# Designing a minibinder for a Deinococcus HK97-gp10 phage tail component

How can a small protein cover a mostly nonpolar surface while also satisfying the backbone hydrogen bonds of a strand edge? This site on the bacteriophage HK97-gp10 tail component from Deinococcus poses both problems.

Target: MAITFDDRALLAALTRLEQACDDLGGVADQVEGEALGHAILGARRSVYDTAASPNYQRTGDYLRGFQARARATKNAATVTVWNDVSYAPYIEYGVGPNEMTPQQILAQARANPMQPLYFGRSGLKHTVAGPAVYPATVFALWRMQTLFAGKVREAMR

Starting binder: MSKFDAKKIAKRLIKIAENKGGSSEELKKIKEGLEDAQDEEEEVEYLKKVLIYFAKNIKFSDAEIKEADDDDGILVATFDLNEEFIEFLKKLL

The 93-residue binder lays two helices against the target's helices and pairs a strand with the target's strand. All structures and changes in binding here come from computation, not experiment. Each round mutates the best binder so far, called the reference.

## Round 1

Q: What do S61Y, in a loop, and L75D, in the strand, do?

A: The pair is predicted to be neutral, so the reference stays. Binder Leu75 hydrogen-bonds to the backbone of target Val81 and packs against Val133, Tyr134 and Thr137; aspartate keeps only Tyr134. Binder Tyr61 newly reaches target Gln145 and Phe148, perhaps offsetting that loss.

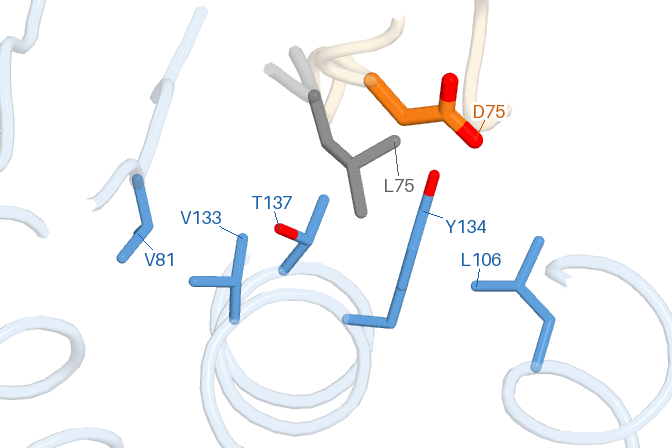
L75D near target Val81, Val133, Tyr134 and Thr137, with the old side chain gray, the new one orange and target residues blue. Dashes in these pictures mark polar contacts in a single prediction; the text goes by what most predictions agree on, which may be fewer bonds.

## Round 2

Q: How does the loop mutation L81N fare?

A: Predicted binding is weaker, and it is dropped. Binder Leu81 sits against target Cys21, Leu24, Asn75 and Phe148. The variant cannot be placed reliably, but a polar amide probably suits this largely nonpolar pocket poorly.

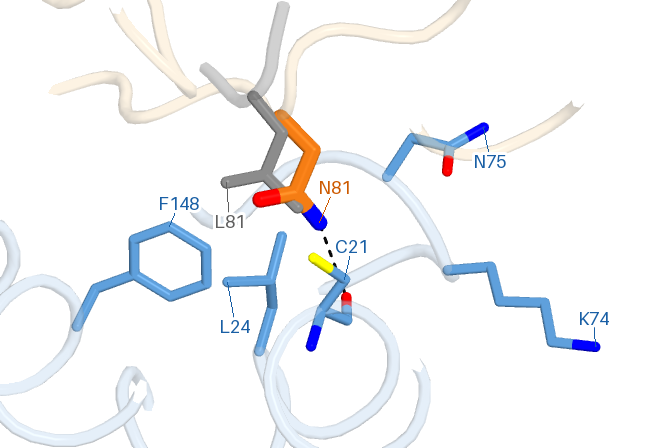
L81N with target Cys21, Leu24, Asn75 and Phe148.

## Round 3

Q: What about K56M in helix 3 with F79Y in the strand?

A: Predicted binding is essentially unchanged, and neither is kept. Binder Met56 rests on target Ala149 and Arg153, which lysine only grazes. Binder Tyr79 retains phenylalanine's contacts with target Met144, Gln145 and Phe148 but loses Leu24. The added hydroxyl seems tolerable.

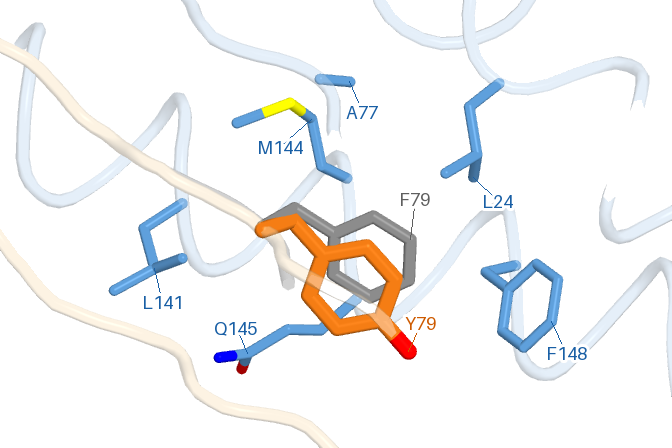
F79Y among target Leu24, Met144, Gln145 and Phe148.

## Round 4

Q: What follows from M1K, K48D, D62E and F79E?

A: The variant is a poorer predicted binder and is discarded. Its placement is uncertain. Binder positions 1 and 62 start without stable contacts, whereas Lys48 touches target Met156 and Phe79 occupies a nonpolar patch. Carboxylates at those last two sites are plausible culprits, since burying charge is costly.

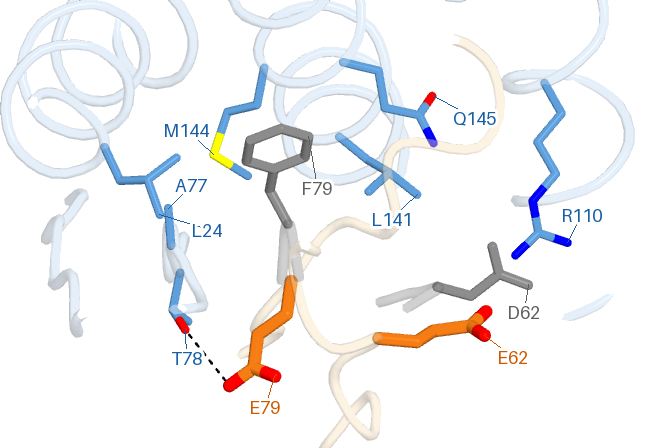
F79E and D62E with target Leu24, Arg110, Leu141 and Met144.

## Round 5

Q: How do the loop mutations S2K and L81G compare with the reference?

A: Predicted binding is much weaker, so both are dropped. No dependable pose emerges. Binder Ser2 normally hydrogen-bonds to target Asp7, and glycine removes the Leu81 side chain entirely. An emptied pocket would fit round 2, though S2K may contribute.

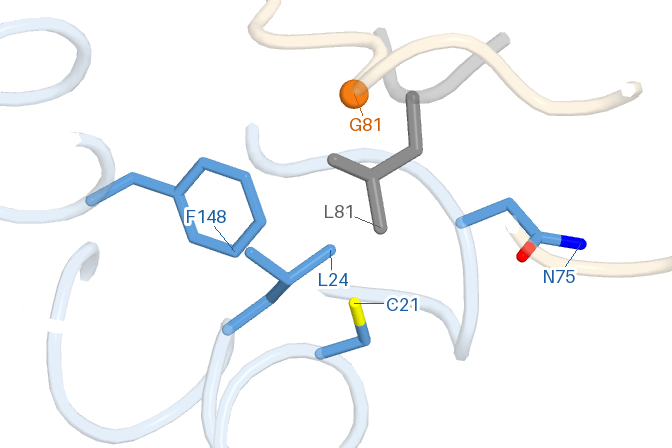
L81G beside target Cys21, Leu24 and Phe148.

## Round 6

Q: What happens with A55I in helix 3 and L75N in the strand?

A: They are predicted to be strongly deleterious and are rejected. The complex is not reliably modelled. Binder Ala55 lies against target Ala149 and Val152, where branched isoleucine may not fit. Since polar Asp75 is tolerated in round 1, crowding is the likelier explanation, though untested alone.

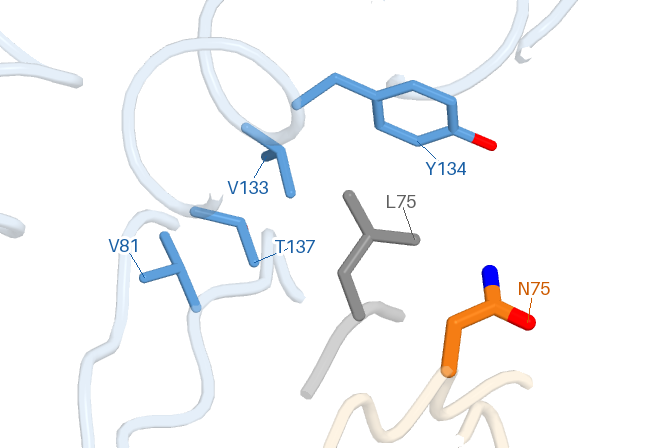
L75N, overlaid on the earlier design's pose, near target Val81, Val133 and Tyr134.

## Round 7

Q: What is the effect of M1K with F85W in helix 4?

A: This is a poorer predicted binder, leaving the reference in place. Binder Met1 has no lasting contact, and Phe85 only brushes target Leu17 and Cys21. The larger indole might disturb packing, but without a trustworthy pose the cause remains open.

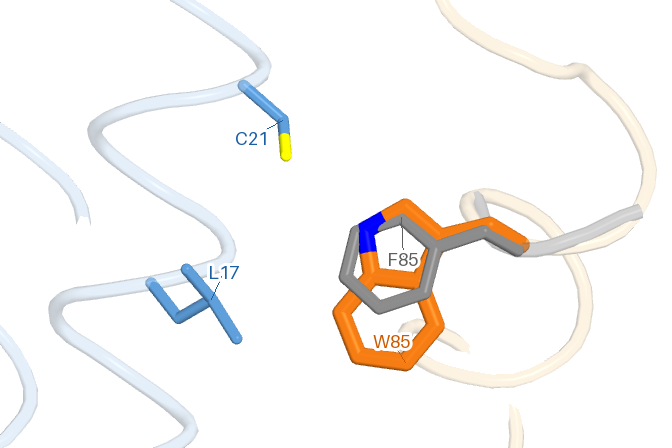
F85W near target Leu17 and Cys21.

## Round 8

Q: What do L51I, K56E, L75I and I86F do together?

A: Predicted binding is much stronger, and all four enter the reference. Binder Glu56 forms a salt bridge with target Arg153, replacing a like charge with an opposite one. In helix 4, binder Phe86 keeps target Cys21 and adds aromatic contact with Phe148.

Binder Ile51 still touches target Leu17 and Met156, while Ile75 keeps Val133 and Tyr134 but loses Thr137 and the Val81 backbone bond. The salt bridge and added ring are plausible contributors, though neither is isolated.

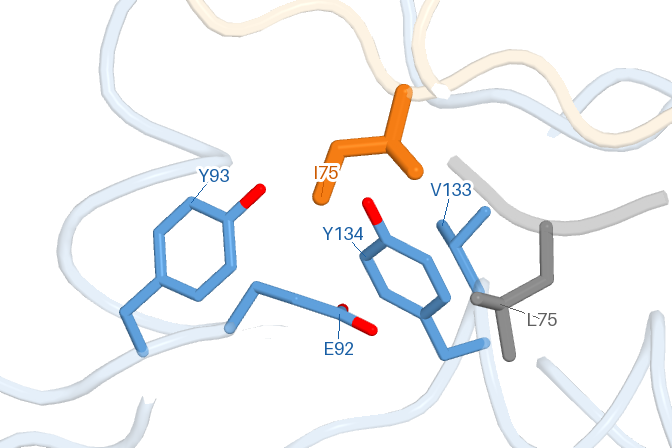
L75I near target Val133 and Tyr134, with the old binder overlaid on the new pose.

## Round 9

Q: How do A55M and E56D, neighbors in helix 3, fare?

A: The result is a far poorer predicted binder and is set aside. Binder Met55 touches target Val152 but loses Ala149, and the shorter Asp56 loses the bridge to Arg153. Binder Lys48 and Ile52 also lose contacts, suggesting that extra bulk or reduced reach unseats the helix.

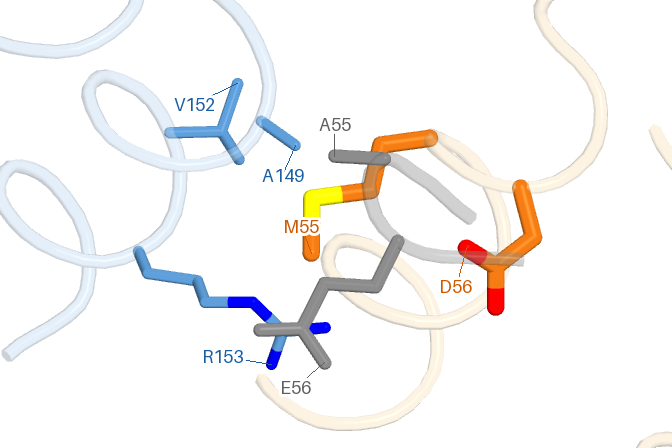
A55M and E56D facing target Ala149, Val152 and Arg153.

## Round 10

Q: What about F4S, near the N-terminus, with F79E?

A: Predicted binding becomes far weaker, so neither stays. Binder Phe4 covers target Leu10, Leu11 and Leu14; serine makes no stable contact. Binder Glu79 gives up target Met144 and merely skims Ala77 and Thr78. Losing two hydrophobic rings probably outweighs the new contacts made elsewhere.

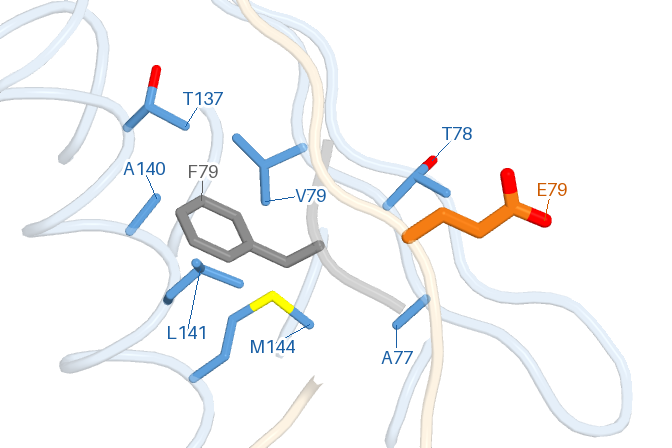
F79E with target Ala77, Thr78 and Met144.

## Round 11

Q: What comes of M1P and I75Y?

A: The pair is predicted to be deleterious and is dropped. Binder Tyr75 keeps target Val133 and Tyr134 and adds hydrogen bonds to Tyr93 and the Val81 backbone. Binder Pro1 loses a faint contact with target Asp7, and binder Lys90 loses its bridge to target Asp22. These mixed changes do not clearly explain the outcome.

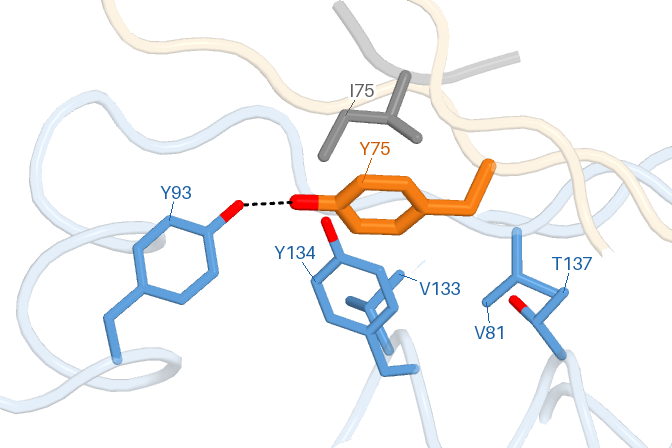
I75Y near target Val81, Tyr93 and Tyr134, with the old binder overlaid on the new pose.

## Round 12

Q: What do L47Y, I65R, I74V and F79Q produce?

A: They give a much poorer predicted binder, which is discarded. Binder Tyr47 adds target Phe5 to its Leu10 contact. Binder Arg65 trades target Thr137 and Val138 for Gln103 and Leu106, Val74 moves from target Trp82 to Asp84, and Gln79 leaves target Met144 for Thr137 and Leu141.

The pose shifts and the strand pairs two residues further along the target, possibly because position 79 has lost its nonpolar anchor.

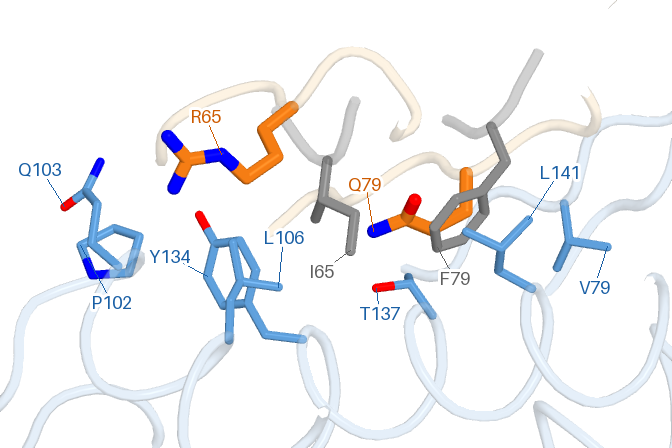
F79Q and I65R with target Gln103, Leu106, Thr137 and Leu141.

## Round 13

Q: What does G73I, in the strand, do alone?

A: It is predicted to be beneficial and joins the reference. Binder Gly73 has no persistent contact, whereas isoleucine packs against target Pro89, Tyr93 and Val133 and makes a backbone hydrogen bond with Asn83. This branched, strand-favoring residue probably both covers nonpolar surface and steadies the pairing. The gain comes despite lost polar contacts from binder Ser2 and Lys90.

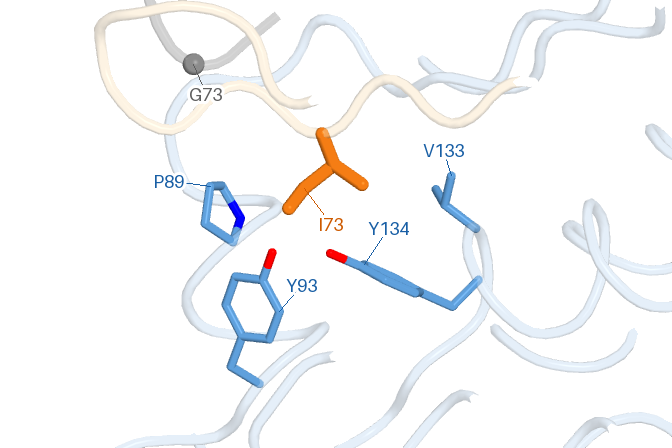
G73I near target Pro89, Tyr93 and Val133, with the old binder overlaid on the new pose.

## Round 14

Q: How do L47I in helix 3 and F79M fare?

A: The variant is a better predicted binder and becomes the reference. Binder Ile47 still meets target Leu10. Binder Met79 preserves contacts with target Leu24, Met144, Gln145 and Phe148, and the Ala77 backbone bond. Flexible methionine may fit more comfortably, but such similar contacts cannot assign the credit.

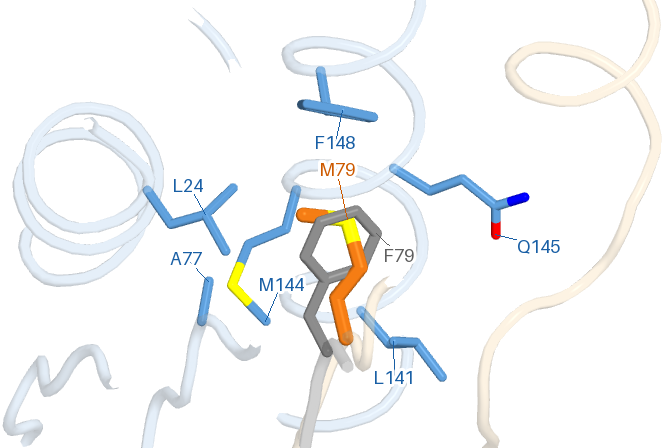
F79M among target Leu24, Met144, Gln145 and Phe148.

## Round 15

Q: What follows from S2N, I52V, T78I and M79L?

A: Predicted binding is much weaker, and none is retained. Binder Asn2 loses slight contacts, Val52 keeps target Arg153 and Met156, and Ile78 rests on target Thr78. Binder Leu79 no longer reaches target Leu24, but neither does the tolerated Tyr79 of round 3. Binder Lys90 approaches target Lys74, a possible repulsion. No single change clearly accounts for the drop.

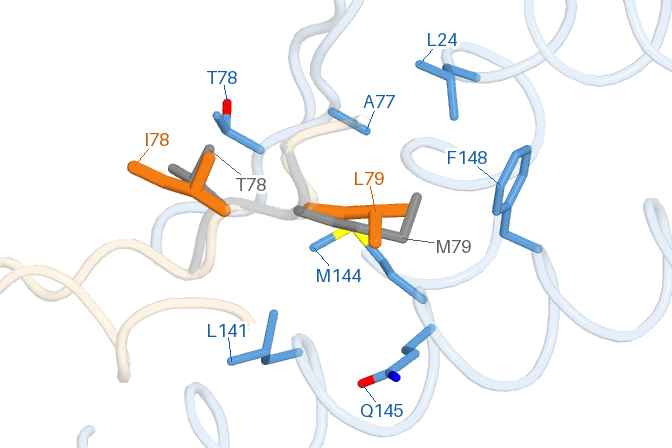
M79L and T78I with target Leu24, Thr78, Met144 and Phe148.

## Round 16

Q: What is the effect of S2H, K48F, I51L and L93Y?

A: The set is predicted to be strongly deleterious and is rejected. Binder His2 makes no lasting contact, Phe48 adds target Leu10, and Leu51 keeps target Met156. The binder's terminal Tyr93 hydrogen-bonds to target Glu18 and the Leu14 backbone but loses Thr15. Binder Val44 loses target Leu10, and binder Lys90 nears target Lys74. Disturbed packing and repulsion may outweigh the added bonds.

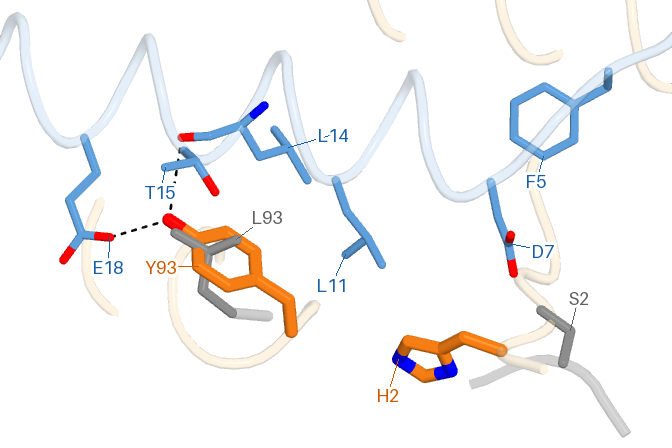
L93Y and S2H with target Asp7, Leu14, Thr15 and Glu18.

## What the target wants

The best design comes from round 14 and carries L47I, L51I, K56E, G73I, L75I, F79M and I86F. It is a far better predicted binder than the start, with a confidently modelled interface.

Final binder: MSKFDAKKIAKRLIKIAENKGGSSEELKKIKEGLEDAQDEEEEVEYIKKVIIYFAENIKFSDAEIKEADDDDIIIVATMDLNEEFFEFLKKLL

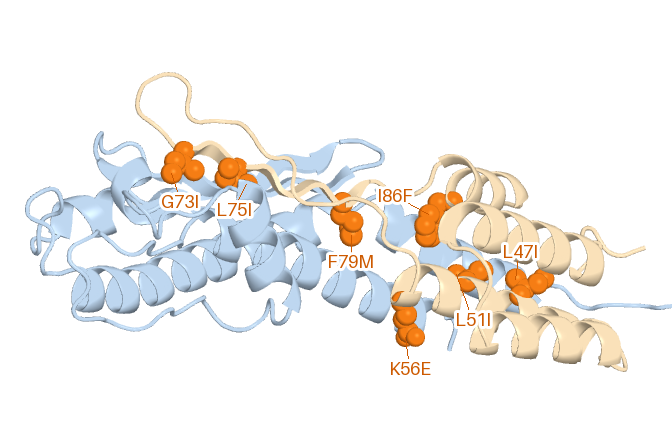
The final complex, with the target pale blue, the binder pale orange and side chains that differ from the start as orange spheres.

The predictions favor a binder strand that pairs through positions 73, 75, 77 and 79, with a loop continuing the backbone bonds at 81. Isoleucines at 73 and 75 cover the region around target Val133 and Tyr134. Binder Met79, Leu81 and Phe86 supply sizeable nonpolar groups around target Phe148, while binder Phe4, Ile47 and Leu93 cover the target's leucine-rich first helix. In binder helix 3, they favor aliphatic residues at 51 and 52, a small alanine at 55, and glutamate at 56 to reach target Arg153.

They disfavor shrinking Leu81 or making it polar, putting glutamate or glutamine at 79, enlarging Ala55, shortening Glu56 and removing the Phe4 ring. Extra hydrogen bonds do not guarantee stronger predicted binding. Only G73I and L81N are tested alone, so the other preferences remain inferences from combined mutations.